# A nanobody interface with cyanobacterial chorismate mutase

The target is a chorismate mutase from Cyanophyceae, possibly one domain of the full protein, and the binder is a 122-residue nanobody. Every outcome here is a prediction drawn from a modeled complex of the two, and neither structures nor binding are measured.

Target sequence: MTVRAIRGATTATDDSAIAIQEATYELLDIIEARNHDVLYLPDVVSVIFSVTHDLRQIFPAATARHRPGWENIPLLDVQQMYVKQGLPKCIRCLIQFNTLDPALKVHHVYLHQAKGLRPDWG

Starting nanobody: QVQLVESGGGSVQPGGSLRLSCVVSGYTDDIRFMGWFRQVPGKGLEWVSGINLIVGLTYYADSVKGRFTISQDNAKNTVYLQMNSLKPEDTAMYYCAAAYRFALTPDRYAYWGKGTQVTVSS

Folding the sequences together gives this model.
């Protein structure tokens, strides 16, 4: 048994609760879709969200916990460290999960303006 | 430059079916999400259904779940809304709309069709 992780990132269109919710749902929907073969939600250990300080209206975890299958997943929202000229309005997540296969391939998901964060992770 | 043209509206009896079509033309490289909205006289626009064009995920308002099915035909650049078990409450002008990303509110959609009327009456 080992722990693997899926990394995701996206941007919200603005600092409104609806925009943060839409960005969070979209990111998690695509993560689950692209990792359908490897990501079994009961095996998820935890999910950490980080947000840049310009997103203040709602926690991404408040959106995520109402998703089917997410009811019992430990979720944590943290403040993304400020970096000058860093990507604004950015929501990042790290999904950690148990697996029996340490060599499985995961599909990291980078959306919208966040695509530039990890061009090497395609 | 992007144009959306709806068709398939009309009059039916309660319990009947209609299939709406939305043909997308023009430059579409950044369009990733399509939605259907409806407007009942005296009310605002109501989001009905949506589809992520990249991964094929479909979404439905609670009022239409189990009765409506959204789908796409990429070869024809067309999105469909199959409406079954129609009720008088479904009477509305139906609009297709396109967005750069997942969205549930009208102000997030960049391109709109002119609408097609659906009337359900005995």

The site centers on a target helix bearing three acidic residues, Glu22, Glu26 and Asp29, alongside Ile18, Tyr25, Ile30 and Ala33. Thr11, Thr13, Asp14 and His112 lie nearby. The nanobody meets this surface mainly through CDR2 and CDR3.

Numbering is sequential along each chain and follows no antibody scheme. All mutations are in the nanobody, and each candidate is built on and compared with the running best, initially the starting design.

## CDR3 and CDR2 along the acidic helix

The first candidate combines three CDR3 mutations, Arg101 to Gln, Ala103 to Gly and Leu104 to Arg, and is predicted to be strongly deleterious. In the starting design, Arg101 forms a salt bridge with target Glu26, hydrogen bonds to His112 and the Thr11 backbone, and packs against Thr13 and His112. Binder Ala103 grazes target Glu22, to which the backbone of Leu104 hydrogen bonds. The candidate yields no reliable complex, and the loss cannot be assigned to any one mutation.

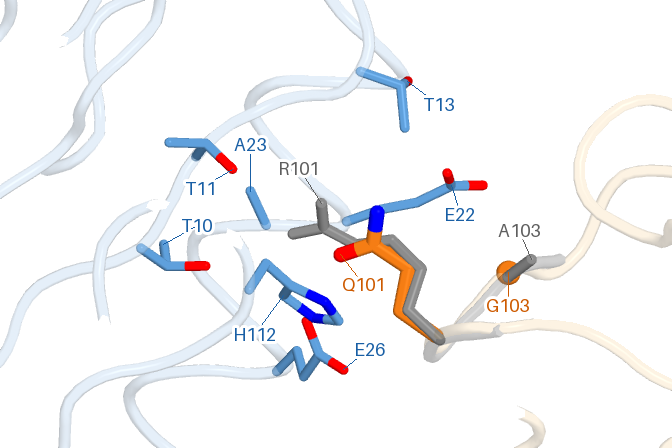
Arg101 to Gln and Ala103 to Gly, overlaid on the earlier pose near target Thr11, Glu22, Glu26 and His112, with old side chains gray, new ones orange and target residues blue. Dashes in these pictures mark polar contacts in a single prediction; only those that persist from model to model count as bonds in the text.

Phe102 to His, on its own, is also predicted to be strongly deleterious. The phenyl ring rests on target Glu22 and Glu26, while its backbone hydrogen bonds to Glu26. With histidine the placement of the nanobody becomes uncertain, perhaps because the smaller, more polar ring packs too poorly in this background.

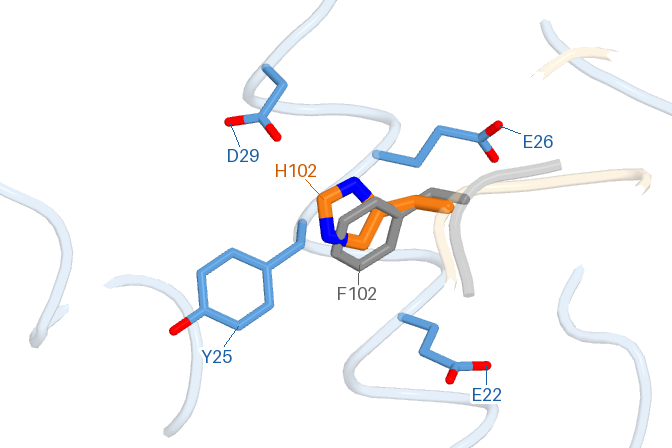
Phe102 to His beside target Glu22, Tyr25, Glu26 and Asp29.

Combining Leu57 to Ser, Phe102 to His and Leu104 to Phe is predicted to be beneficial, and this candidate becomes the running best. In CDR2, Ser57 trades leucine's packing on target Asp29 and Ala33 for a hydrogen bond to Asp29. His102 keeps the earlier contacts, reaches target Tyr25 and also hydrogen bonds to Asp29. Phe104 retains the backbone bond and adds packing on target Ile18, Glu22 and Tyr25, while binder Tyr59 shifts its packing from Asp29 to Tyr25. The effect of His102 evidently depends on one or both companion mutations, whose contributions are not separated.

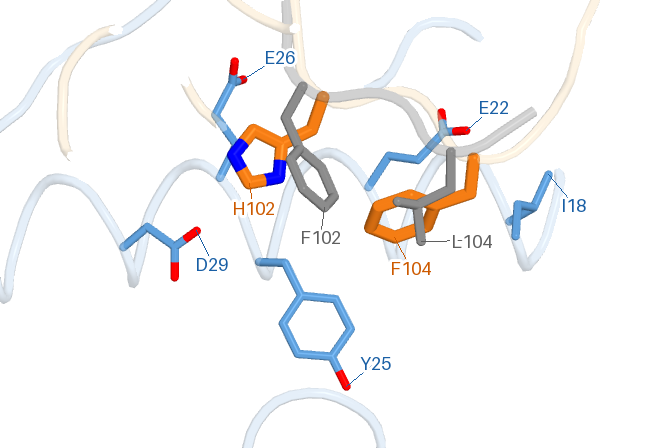
Phe102 to His and Leu104 to Phe with target Ile18, Glu22, Tyr25, Glu26 and Asp29.

## Contacts flanking the center of the site

A large deleterious effect is predicted for Arg101 to Thr, which leaves no dependable pose. Threonine is short and uncharged, so it probably cannot reproduce arginine's salt bridge to target Glu26, bond to the Thr11 backbone or packing on Thr13 and His112.

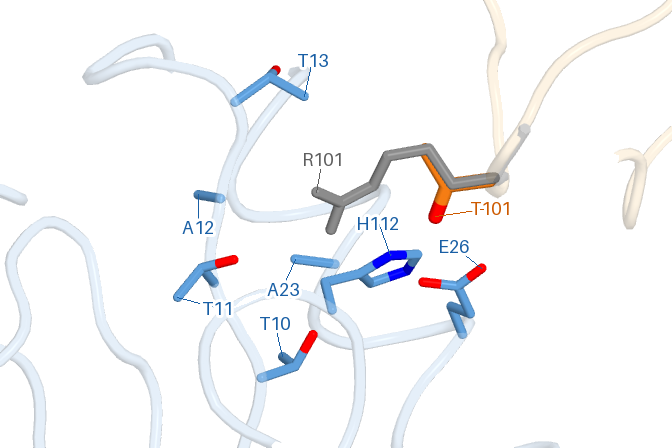
Arg101 to Thr, overlaid on the earlier pose near target Thr11, Thr13, Glu26 and His112.

In CDR2, Tyr59 to Pro is predicted to be highly deleterious. Tyrosine packs against target Tyr25 and hydrogen bonds to Asp29. Proline offers neither an aromatic ring nor a donor and may distort the local backbone, which could explain why no well-defined complex emerges.

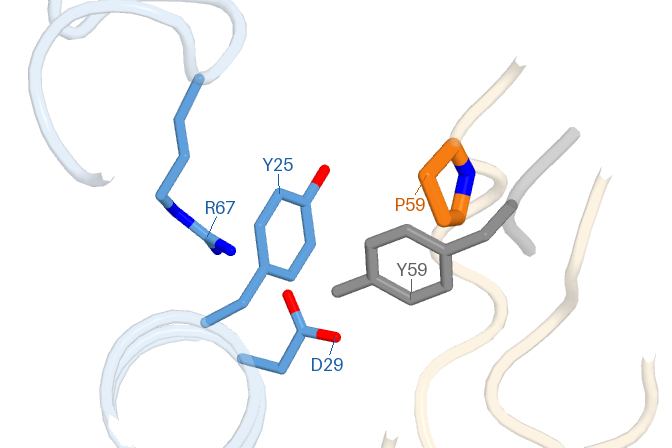
Tyr59 to Pro near target Tyr25, Asp29 and Arg67.

The CDR3 mutation Arg108 to Asn is likewise predicted to be strongly deleterious. Arginine forms salt bridges with target Asp14 and Glu22 and a hydrogen bond to Thr13, whereas asparagine manages only a hydrogen bond to Glu22. Spanning the two carboxylates appears to require a long, positive side chain.

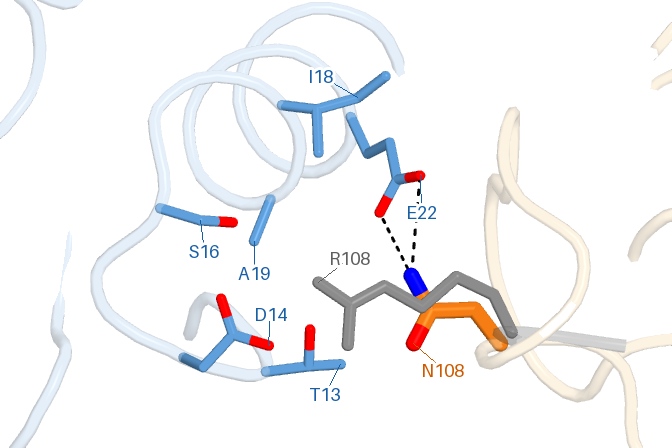
Arg108 to Asn among target Thr13, Asp14 and Glu22.

## The surface around target Tyr25 and Asp29

His102 to Tyr is predicted to be beneficial and joins the running best. Tyrosine preserves the packing on target Glu22, Tyr25 and Glu26 and the hydrogen bonds to Glu26 and Asp29, and now packs against Asp29 as well. It plausibly unites the broad ring of phenylalanine with the hydrogen bonding of histidine.

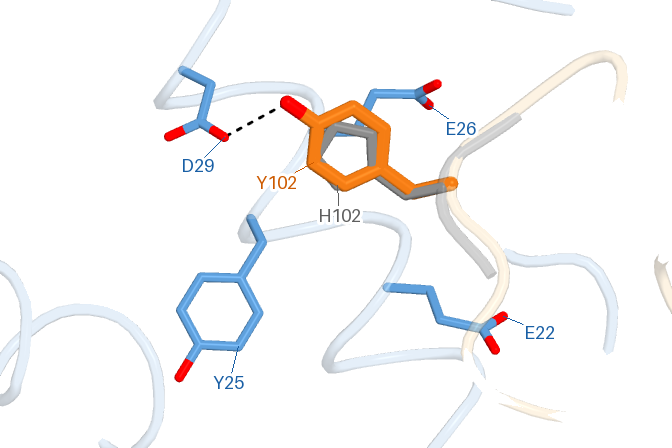
His102 to Tyr against target Glu22, Tyr25, Glu26 and Asp29.

Together, Tyr59 to Trp, Tyr102 to Phe and Thr105 to Gly are predicted to be severely deleterious. The candidate lacks both tyrosine hydroxyls available to target Asp29, as well as the threonine side chain that packs on target Ile18. It has no trustworthy pose, and any of these losses might contribute.

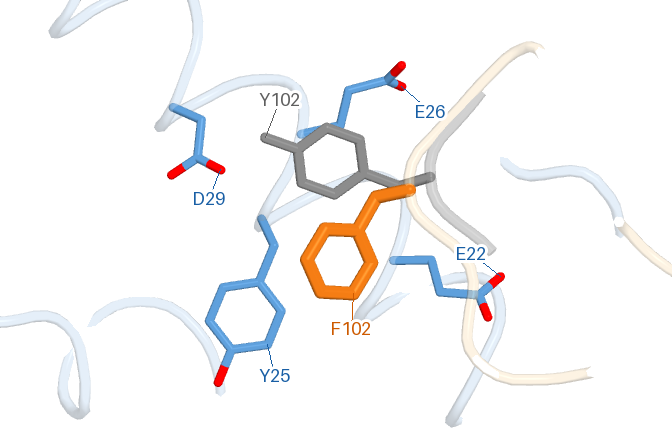
Tyr102 to Phe near target Glu22, Tyr25, Glu26 and Asp29.

For Tyr59 to Lys, the prediction is deleterious. Lysine still packs on target Tyr25 and replaces the hydrogen bond to Asp29 with a salt bridge, but it also brings positive charge close to target Arg67. That repulsion, or the loss of the ring, may outweigh the new ion pair.

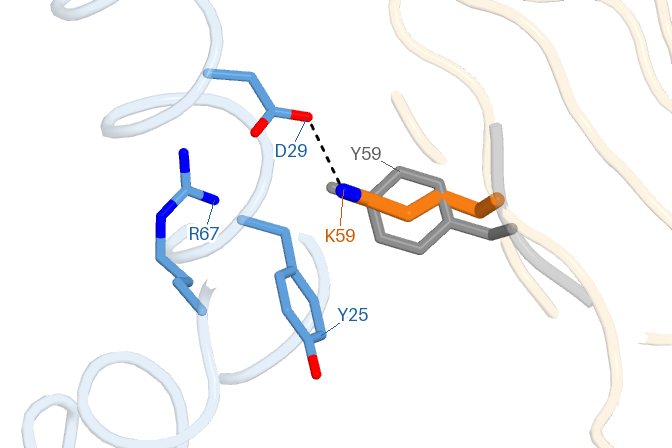
Tyr59 to Lys with target Tyr25, Asp29 and Arg67.

## CDR3 around target Glu22

Arg108 to Glu is predicted to be strongly deleterious, and no convincing complex forms. The mutation puts a carboxylate where arginine pairs with target Asp14 and Glu22, presumably turning attraction into repulsion.

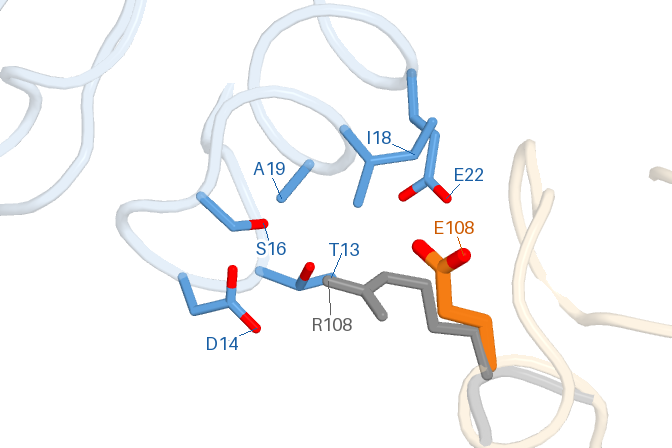
Arg108 to Glu, overlaid on the earlier pose near target Thr13, Asp14 and Glu22.

Arg108 to Lys is predicted to be beneficial and is carried forward. Lysine keeps both salt bridges, the hydrogen bond to target Thr13 and the packing on Glu22. This supports a need for positive charge here, although the matching contacts do not explain the advantage over arginine.

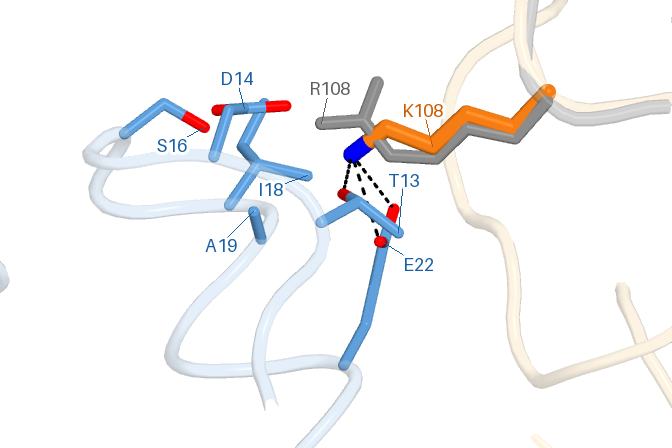
Arg108 to Lys among target Thr13, Asp14 and Glu22.

With Phe104 to Arg, the predicted effect is strongly deleterious. Phenylalanine packs on target Glu22 and Tyr25, and its backbone hydrogen bonds to Glu22. Arginine gives no credible pose despite the nearby acid, suggesting that nonpolar packing matters more here than complementary charge.

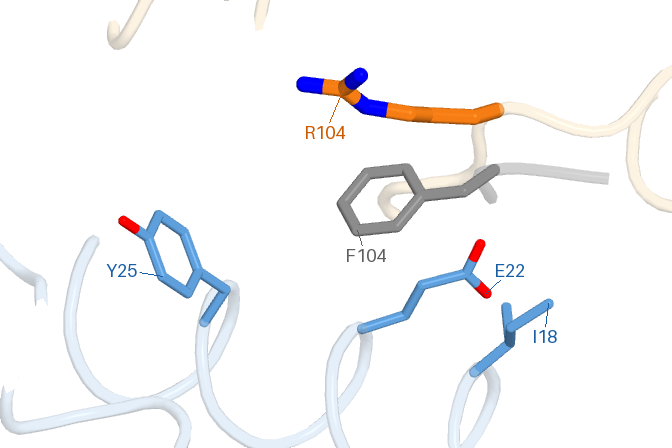
Phe104 to Arg near target Ile18, Glu22 and Tyr25.

Ala103 to Ser is predicted to be highly deleterious. Where alanine only brushes target Glu22, serine gains a hydrogen bond to it. However, binder Ser57 and Tyr102 both lose their hydrogen bonds to target Asp29, and Tyr102 no longer packs there. The added hydroxyl may shift the nanobody on the helix, making one bond at the cost of two.

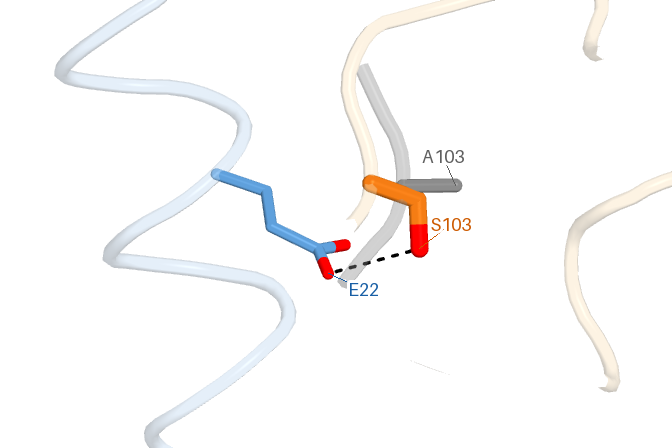
Ala103 to Ser beside target Glu22.

A strongly deleterious outcome is predicted for Phe104 to Lys. As with arginine, the pose is unresolved, consistent with a flexible, charged chain being a poor substitute for the ring that covers target Glu22 and Tyr25.

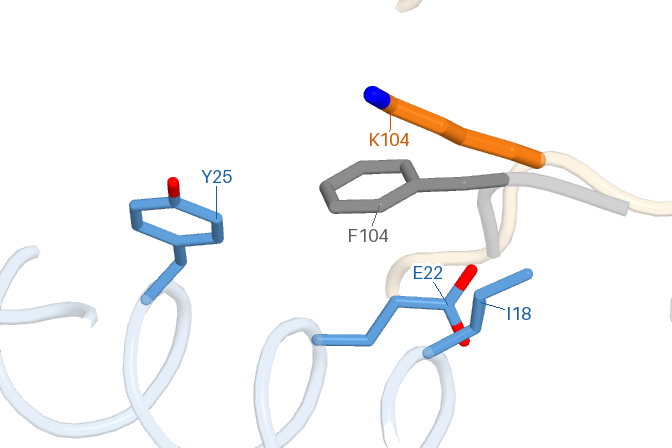
Phe104 to Lys near target Ile18, Glu22 and Tyr25.

## CDR2 near target Asp29

Tyr59 to Trp, now alone, is predicted to be deleterious. Tryptophan maintains packing on target Tyr25 but loses the hydrogen bond to Asp29, so an aromatic ring by itself seems insufficient.

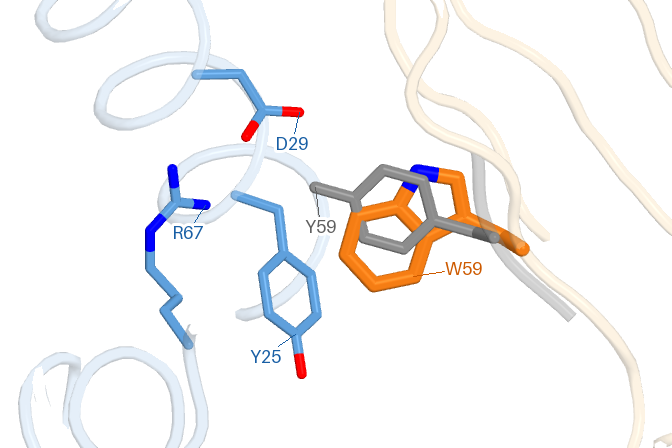
Tyr59 to Trp with target Tyr25, Asp29 and Arg67.

Asn52 to Ser is predicted to be beneficial and enters the running best. Neither residue contacts the target consistently, but nearby binder Val55 gains packing on target Asp29. The effect is probably indirect, with the smaller side chain perhaps letting CDR2 settle against the helix.

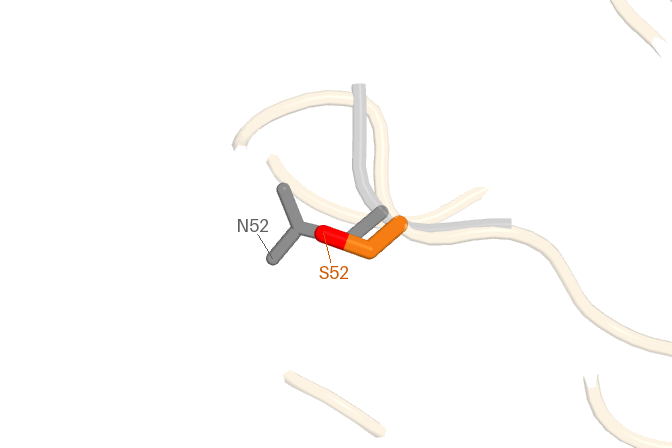
Asn52 to Ser, with no target residue close enough to be drawn.

## The resulting complex

The best design overall carries Asn52 to Ser, Leu57 to Ser, Phe102 to Tyr, Leu104 to Phe and Arg108 to Lys. It is predicted to be a large improvement on the start, and its interface is modeled with confidence.

Final nanobody: QVQLVESGGGSVQPGGSLRLSCVVSGYTDDIRFMGWFRQVPGKGLEWVSGISLIVGSTYYADSVKGRFTISQDNAKNTVYLQMNSLKPEDTAMYYCAAAYRYAFTPDKYAYWGKGTQVTVSS

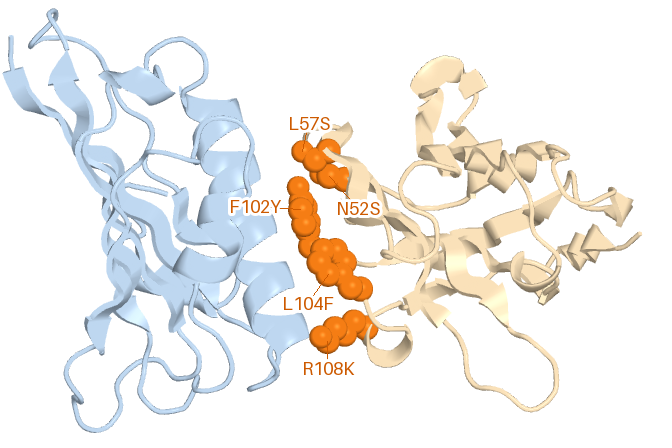
The whole final complex, with the target pale blue, the binder pale orange and side chains that differ from the start as orange spheres.

## What the predictions favor

The predictions favor long, positive side chains at two CDR3 positions. Arg101 reaches the target's Thr11 backbone, Thr13 and His112, although its earlier salt bridge to Glu26 is not seen in the final model. Lys108 bridges target Asp14 and Glu22. Between them, aromatic Tyr102 and Phe104 cover the helix and make backbone hydrogen bonds to target Glu26 and Glu22, respectively, while Thr105 packs on target Ile18.

Target Asp29 is best served by neutral hydroxyl donors, supplied by binder Ser57, Tyr59 and Tyr102, with Tyr59 also packing on target Tyr25. Binder Val55 lies against target Asp29, Ile30 and Ala33, apparently helped by a small serine at binder position 52.

In the binder, the predictions disfavor threonine at 101, a short neutral or an acidic residue at 108, serine in place of Ala103, and proline or tryptophan at 59. Although the site is acidic, positive charge is not favored everywhere: it should be avoided at 104, where packing appears to dominate, and at 59, which lies close to target Arg67.